# Designing an antibody Fv against a diacylglycerol kinase family protein

The target is a diacylglycerol kinase family protein from Sphingomonas sp.

Target sequence: MDTLPRSAALVVNTKSRRGQDAFRDACRLLREAGVELISAHPVPKPDQLVKTVCEVVRDGAPMVIIGGGDGSLSSSVDHLVGTDAVFAVLPLGT

Starting Fv, numbered sequentially along each chain: VH: EVQLQESGPGLVKPGGSLSLSCAASGFTVDESYMSWVRQTPERGLEWVAYIAAYIDEPYAPSTVKGRFTVSRDNAKNTLYLQMNSLTSEDTAVYYCAANKGGSGTTLDYWGQGTLVTVSS VL: DIQMTQSPASLSASVGDRVTITCRASENIKDRLAWYQQKPGKSPKLLVYNADDLNEGVPSRFSGSGSGTDFSLTISSLQPEDFATYYCQHGSYKTWTFGSGTKLEIK

Predicted complex (target, then binder):
Amino acid sequence: MDTLPRSAALVVNTKSRRGQDAFRDACRLLREAGVELISAHPVPKPDQLVKTVCEVVRDGAPMVIIGGGDGSLSSSVDHLVGTDAVFAVLPLGT
Amino acid sequence: EVQLQESGPGLVKPGGSLSLSCAASGFTVDESYMSWVRQTPERGLEWVAYIAAYIDEPYAPSTVKGRFTVSRDNAKNTLYLQMNSLTSEDTAVYYCAANKGGSGTTLDYWGQGTLVTVSS
Amino acid sequence: DIQMTQSPASLSASVGDRVTITCRASENIKDRLAWYQQKPGKSPKLLVYNADDLNEGVPSRFSGSGSGTDFSLTISSLQPEDFATYYCQHGSYKTWTFGSGTKLEIK
């Protein structure tokens, strides 16, 4: 049985113009897909991405959707080990 | 230098409606987690509305769902609370509150509060 | 729904005393607990978040501790400005629950 959470937090690396545009598109597309976004976080400083994901998980988000390049995704996953959060990735402009 | 200022006090009859406003300065309401919290001596603090940063989807607890709706006007940097079908149990001090960073599970900035009285 | 039980409901203490106020959650909330201070006629002020993280500008005599279901706020040496009502609060996405408060009065 696949019982993925319907609610999620969105965290997106927005360092570039492409990332900023992708953030707004991701919010729209996820809502159109029926995802209830409980929070959305544009992170312009890539070194704050992991911190933001950790804060969102600590705050109790049932799912965290992480948008960015491959490096950002790898770093964020390492911090999710041993948490209750389900996470998903959203590749943006790679 | 964050400041939040609620509209002045309100008096309304049962069954009536009232719209509260909260003017913000020192931060942008669209980029912050915004909430309305009410307080009475008997029930203490109770959140009654929430709107997350960047997400234009209001939330309210079951006690007021369908009657209270939060919204924001980014051009005026102002948060609103629309309250409908009011009863005497809605009499309280209403605070506008915010978390201008993080995930929005706490409220680090509060307005001064405004009294709403629902009475015949 | 999660319930937050604060104790004591009121407490009398003298300037210089060490005071501990407790809060219990009805289920495991990990570290998702905050403490607020409210003085008469004023709005609440955030003191502690994530159970033990001190908010910016809060004096170091305040400290929070606990995890799971049992939490406490300690004031190591009371000052005259610390006499107030203190609230604990659990917060998770779209779910916020406040405790009933602890009134700290001068003895």

Every structure and binding outcome here is computed from models of the interface, not measured.

## The light-chain loops and CDR-H2

Is light-chain D31W with R32H positive, negative or null for affinity? Strongly negative, the prediction says. In the parent sequence, the best design so far, these CDR-L1 residues rest against target R58 and D59, and R32 hydrogen-bonds to the R58 backbone. The new design finds no reliable pose, perhaps because rings replace charges that complement this patch.

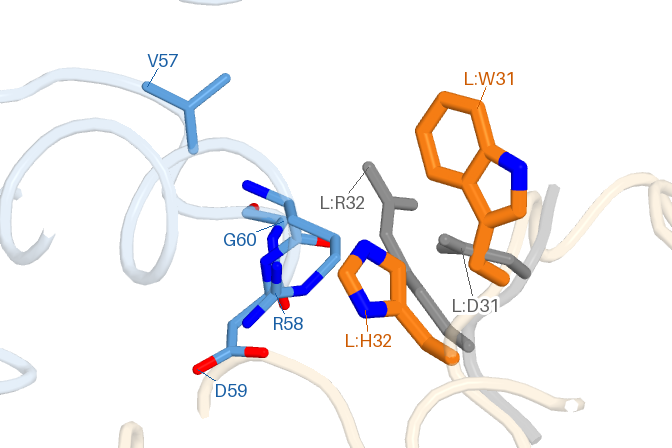
Light-chain D31W and R32H overlaid on the earlier pose near target R58 and D59, with old side chains gray, new ones orange and target residues blue. These views use one predicted model apiece and draw its polar contacts as dashes; a bond that most other predictions lack is treated as absent in the text.

If heavy-chain Y54K, Y59I and S103A were the only differences, would binding stay the same? No, it is predicted to fall sharply. The parent's Y54 lies against target F23, A40 and P42, while Y59 and S103 hydrogen-bond to the target's L37 backbone and D59, respectively. An aromatic ring and both bonding groups go together, and the model cannot place the design with confidence.

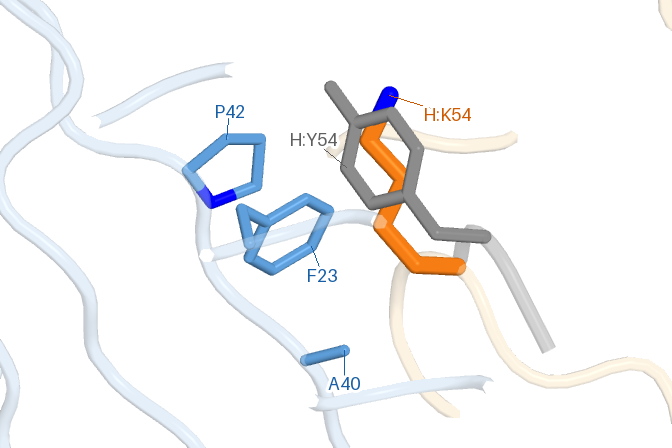
Heavy-chain Y54K beside target F23, A40 and P42.

Would you keep heavy-chain E57Y with light-chain R32Y and G91H? Drop it; predicted binding suffers badly. E57 only grazes target R31 and G91 has no stable contact, so R32 is the main contact replaced. Losing it, or crowding from the new rings, may explain why no dependable pose emerges.

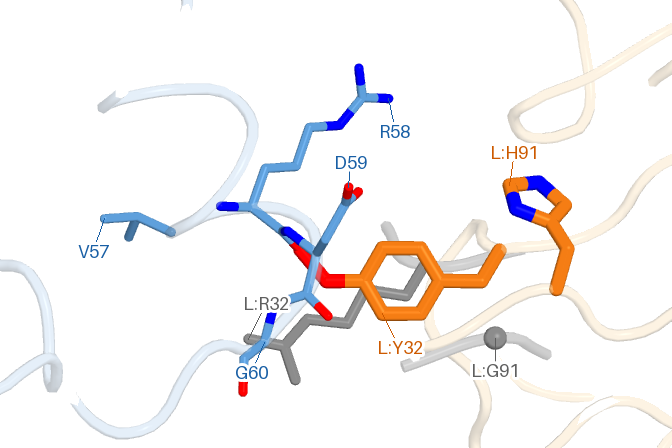
Light-chain R32Y and G91H near target R58 and D59.

Is light-chain Y93S with K94N affinity-enhancing, affinity-reducing or neutral? Strongly affinity-reducing, as modelled. In CDR-L3, Y93 covers target I38 and P62, and K94 forms a salt bridge with target E36. Small polar replacements offer neither the broad surface nor the charge, and the pose becomes uncertain.

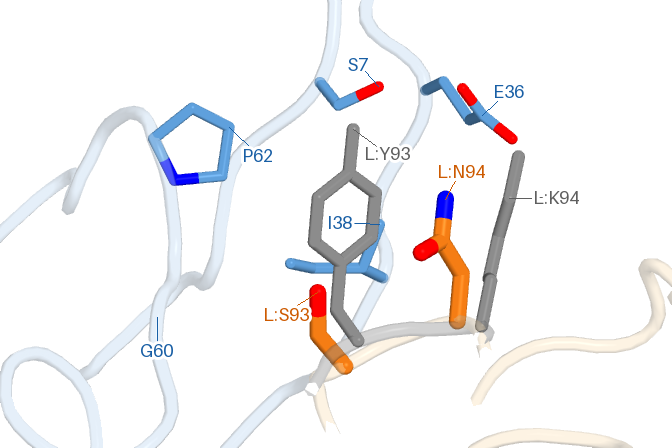
Light-chain Y93S and K94N overlaid on the earlier pose near target E36, I38 and P62.

Would ordering heavy-chain Y54V with light-chain R32Q give me a better binder? No, a much worse one is expected. Valine is hydrophobic but too short to mimic the ring beside target F23, and glutamine lacks arginine's charge near target D59. Either could explain the lack of a credible pose.

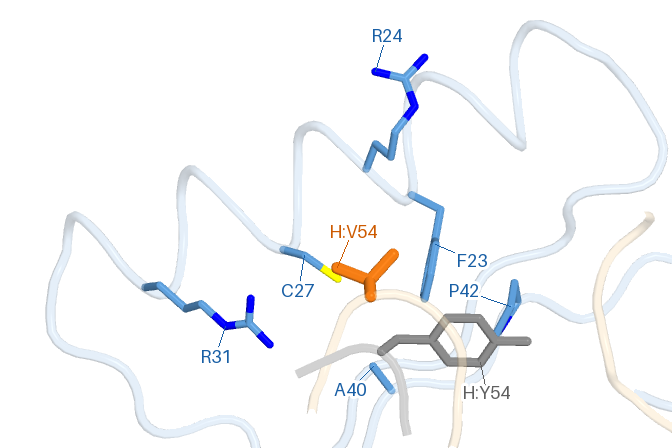
Heavy-chain Y54V near target F23, A40 and P42.

Which direction does binding move with heavy-chain Y54L and light-chain N50T? Downward, in the prediction, and the pose shifts. L54 still meets target F23 and P42, trades A40 for T14 and Q20, and hydrogen-bonds through its backbone to target R24. T50 gives up the hydrogen bond N50 made to target R58. The new contacts apparently fail to repay the losses.

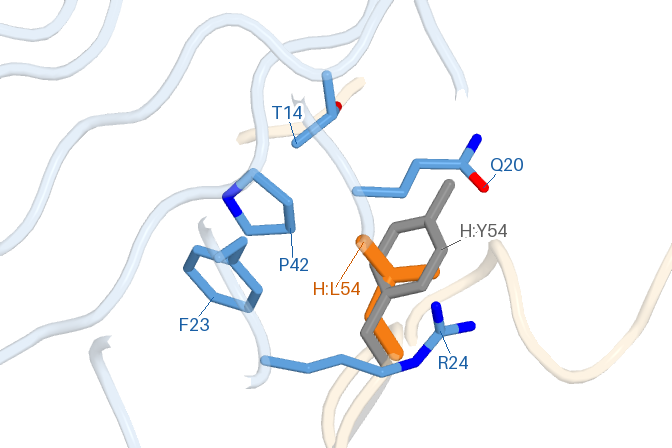
Heavy-chain Y54L, with the old binder overlaid on the new pose, near target T14, Q20, F23, R24 and P42.

How do heavy-chain A52Y, E57W and S103R rate for affinity? Very negative, most likely, as no convincing complex is predicted. A52 skims target I38 and S39, E57 skims target R31, and S103 hydrogen-bonds to target D59. Each replacement is much larger, so crowding is plausible, even though arginine's charge should suit D59.

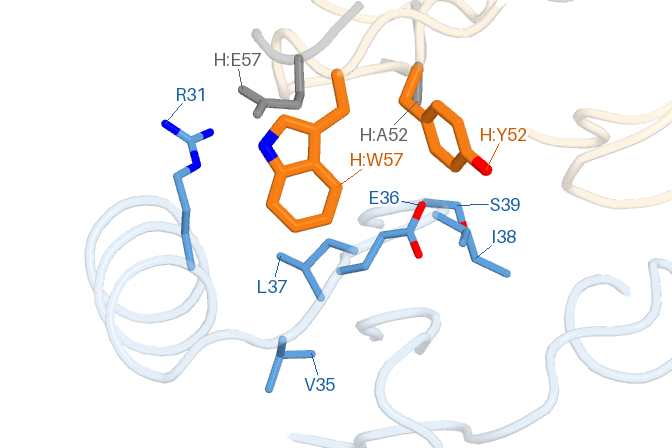
Heavy-chain A52Y and E57W near target R31, I38 and S39.

## Around the target's I38

With heavy-chain D30E and light-chain K94F, would binding remain the same? No, it is predicted to increase. D30 had no lasting contact, but glutamate, one carbon longer, reaches a salt bridge with target R24. F94 exchanges the salt bridge to target E36 for hydrophobic contact with target I38. Light-chain R32 also loses its backbone bond to target R58 and pairs with target E55. Either change could be responsible, and both enter the parent sequence.

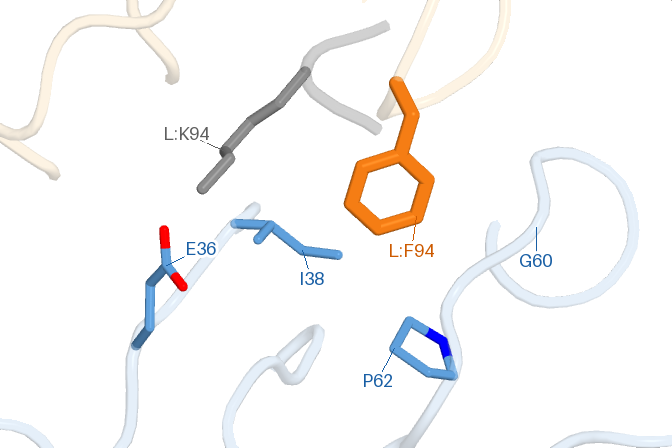
Light-chain K94F near target E36 and I38.

Keep or drop heavy-chain I55V, Y59N and G102L? Either way; modelled binding hardly shifts. V55 holds target L37 and S39 but releases A40, N59 loses the tyrosine's hydrogen bond to target E36, and L102 only brushes target K51 and E55. A hydrogen bond gained between heavy-chain T105 and target D59 may compensate. The parent sequence stands.

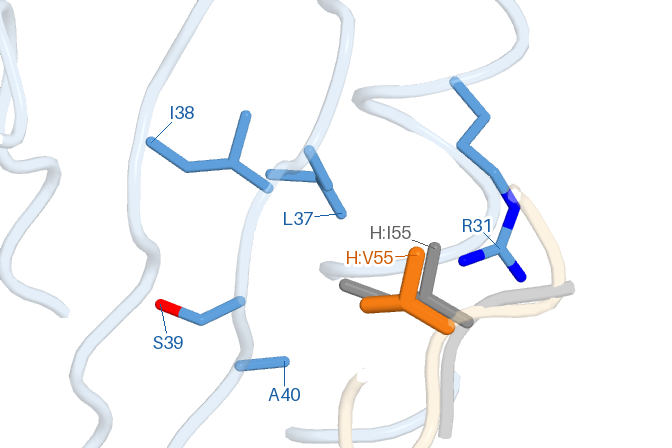
Heavy-chain I55V beside target L37, S39 and A40.

How would you classify heavy-chain Y33Q and I55V with light-chain S92T? Affinity-enhancing, by prediction. Q33 surrenders the tyrosine's hydrogen bonds to target A40 and H41, V55 moves from target S39 and A40 toward C27 and R31 while keeping L37, and T92 stays marginal to target D59.

Elsewhere, heavy-chain Y50 gains a hydrogen bond to the target's I38 backbone and E57 a salt bridge with target R31, while Y59 and S103 lose hydrogen bonds. Smaller side chains may let CDR-H2 settle differently, though no change is isolated. All three carry forward.

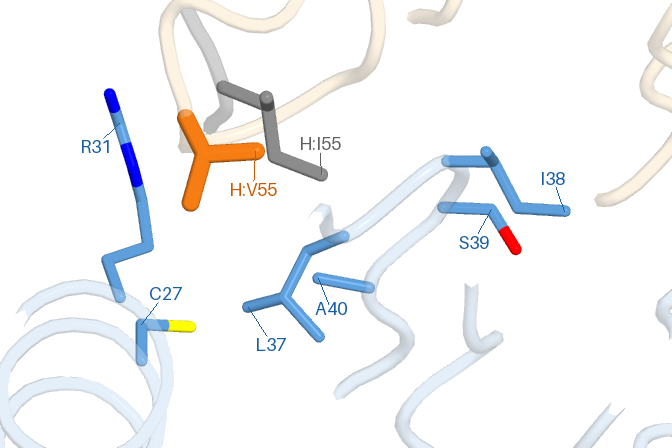
Heavy-chain I55V among target C27, R31, L37, S39 and A40.

Would heavy-chain E57V with light-chain Y93N be a better binder to order? No, it is computed to be far worse. V57 cannot make the salt bridge with target R31. N93 keeps target I38 and a backbone hydrogen bond with D59, but loses the tyrosine's hydrogen bond to target S39 and its contact with A61. Both chains seem to loosen their hold.

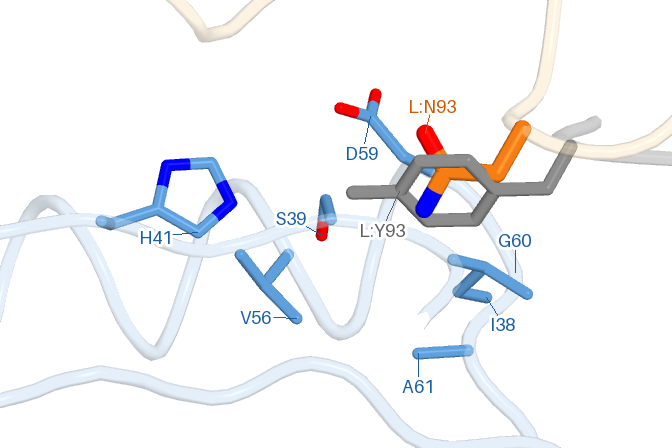
Light-chain Y93N near target I38, S39, D59 and A61.

## The target's R58–D59 patch and CDR-H3

Which way does binding go with heavy-chain G104S and light-chain R32Y? Down, according to the model. S104 preserves glycine's backbone hydrogen bond to target D59. Y32 still leans on target R58 but lacks the arginine's hydrogen bond to that residue's backbone, and light-chain D31 loses the salt bridge it makes with R58 in the parent. The weakened polar network is a plausible cause.

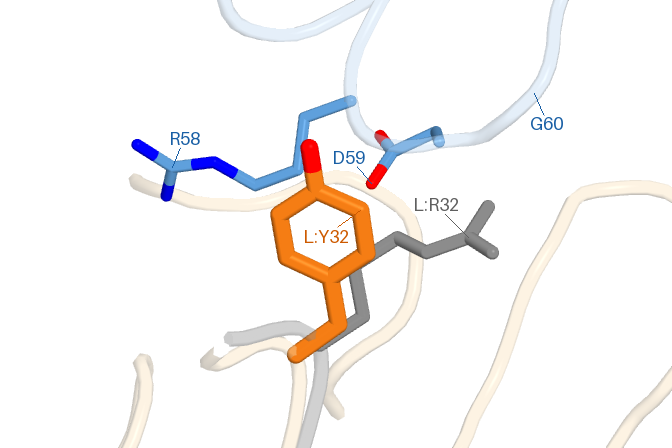
Light-chain R32Y beside target R58 and D59.

Are heavy-chain V55L and G101K positive, negative or null? Null, most likely, in the prediction. L55 keeps target C27 and L37 and swaps R31 for S39 and A40, while position 101 stays out of steady contact. Heavy-chain Y59 gains hydrogen bonds as Y54 and E57 lose some packing, which looks like an even trade. Neither change is kept.

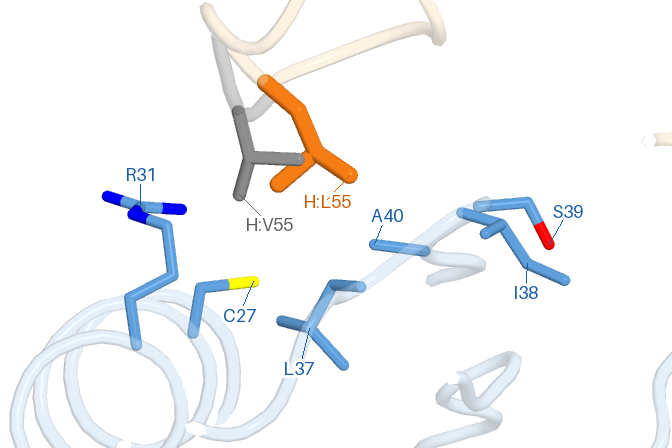
Heavy-chain V55L among target C27, R31, L37, S39 and A40.

Would binding hold with heavy-chain G104S and light-chain D31E and N50E? No, a steep decrease is predicted, with no trustworthy pose. The parent's G104 bonds to target D59, D31 pairs with target R58, and N50 lightly touches R58. Extra negative charge might suit that arginine, but target E55 and D59 are close and could repel it. Replacing glycine may also strain CDR-H3.

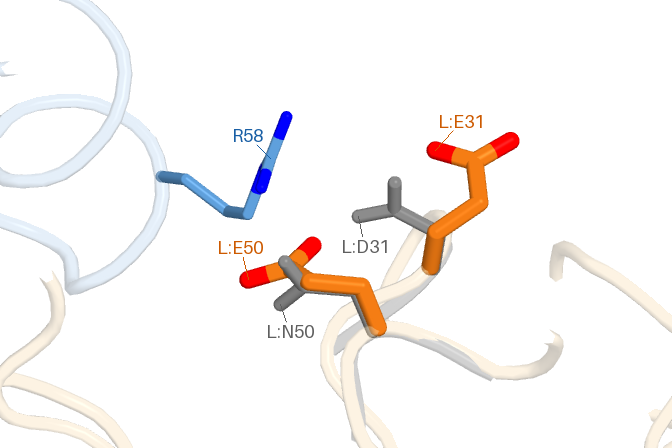
Light-chain D31E and N50E overlaid on the earlier pose near target R58.

## The heavy-chain loops and the target's helices

Are heavy-chain E30V and G101K worth keeping? It makes little difference to predicted binding. V30 loses the salt bridge with target R24, K101 again finds no partner, and light-chain F94 picks up target S7. The salt bridge therefore seems dispensable here. The parent sequence is unchanged.

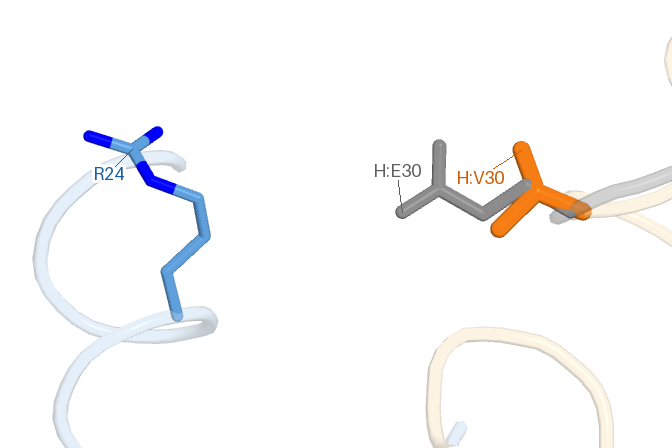
Heavy-chain E30V near target R24.

Does heavy-chain E30Y with Y54N enhance affinity, reduce it or leave it alone? It greatly reduces computed affinity. Y30 loses the R24 salt bridge on the target. N54 keeps target F23 and hydrogen-bonds to the A40 backbone, but no longer covers A40 and P42. Since the previous design tolerated losing that salt bridge, the missing ring at 54 is the likelier cause.

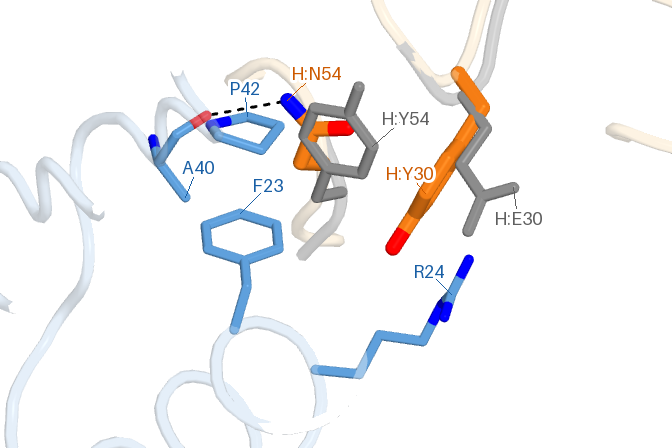
Heavy-chain E30Y and Y54N near target F23, R24, A40 and P42.

Would ordering heavy-chain E30D, V55I and E57T get me a better binder? No, the prediction is for a worse one. D30 falls short of target R24, and I55 turns from target C27 and R31 back to S39 and A40. T57 trades the salt bridge with target R31 for a hydrogen bond to the L37 backbone. The combined losses along the target's helix may outweigh that bond.

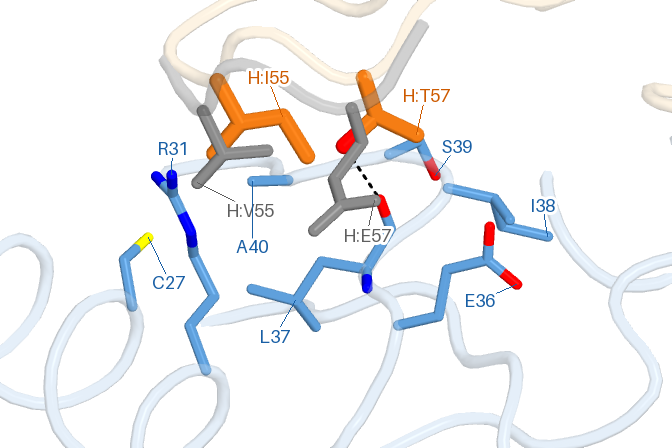
Heavy-chain V55I and E57T near target C27, R31, L37, S39 and A40.

Where does binding move with heavy-chain E57T, P58T and G102P? Upward, as predicted. T57 again exchanges the R31 salt bridge for the target's L37 backbone, and it removes a negative charge beside target E36. P102 rests against target T52 and E55, where glycine made only glancing contacts, and may stiffen CDR-H3. Position 58 has no steady contact before or after.

Heavy-chain Y59 also gains a hydrogen bond to target E36, and light-chain N50 one to target E55. Because E57T appeared in the weaker design just before, its value probably depends on its companions. All three changes are kept.

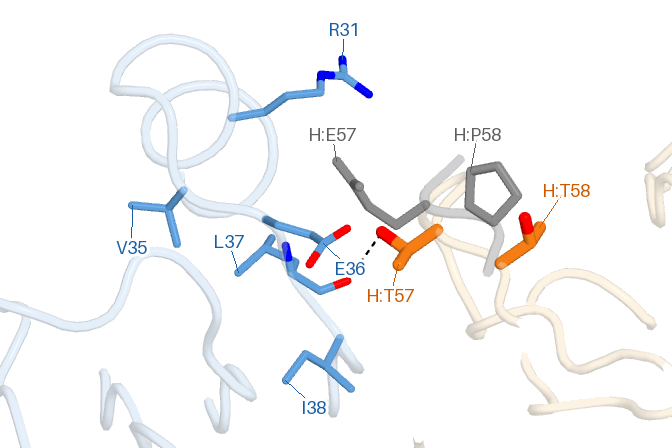
Heavy-chain E57T and P58T near target R31, E36 and L37.

## What this target wants

That last design is the best overall, predicted to bind far better than the start and with a confidently modelled interface. It carries heavy-chain D30E, Y33Q, I55V, E57T, P58T and G102P, plus light-chain S92T and K94F.

Final sequence: VH: EVQLQESGPGLVKPGGSLSLSCAASGFTVEESQMSWVRQTPERGLEWVAYIAAYVDTTYAPSTVKGRFTVSRDNAKNTLYLQMNSLTSEDTAVYYCAANKGPSGTTLDYWGQGTLVTVSS VL: DIQMTQSPASLSASVGDRVTITCRASENIKDRLAWYQQKPGKSPKLLVYNADDLNEGVPSRFSGSGSGTDFSLTISSLQPEDFATYYCQHGTYFTWTFGSGTKLEIK

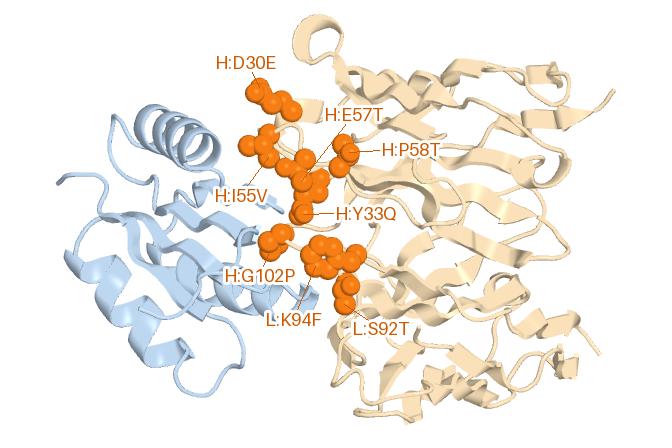
The final complex, with the target pale blue, the binder pale orange and side chains that differ from the start as orange spheres.

The predictions favor aromatic residues on the target's hydrophobic spots: heavy-chain Y54 against F23 and P42, and light-chain Y93 and F94 around I38. Along target E36 to I38, they favor hydrogen-bonding side chains at heavy-chain Y50, T57 and Y59. Compact hydrophobic residues suit heavy-chain 55, by target C27 and L37, and proline fits heavy-chain 102, by target T52 and E55.

At the target's charged patch, the models prefer light-chain D31 and R32 against R58, light-chain N50 bonding to E55, and heavy-chain G104 and T105 bonding to D59. Heavy-chain E30 pairs with target R24 but appears optional, and heavy-chain 101 tolerates lysine.

The predictions argue against replacing heavy-chain Y54 or G104, or light-chain D31, R32 or Y93, and against large rings at heavy-chain 57. Every such design fared worse, although each carried several changes, so the evidence is firmer for combinations than for any single residue.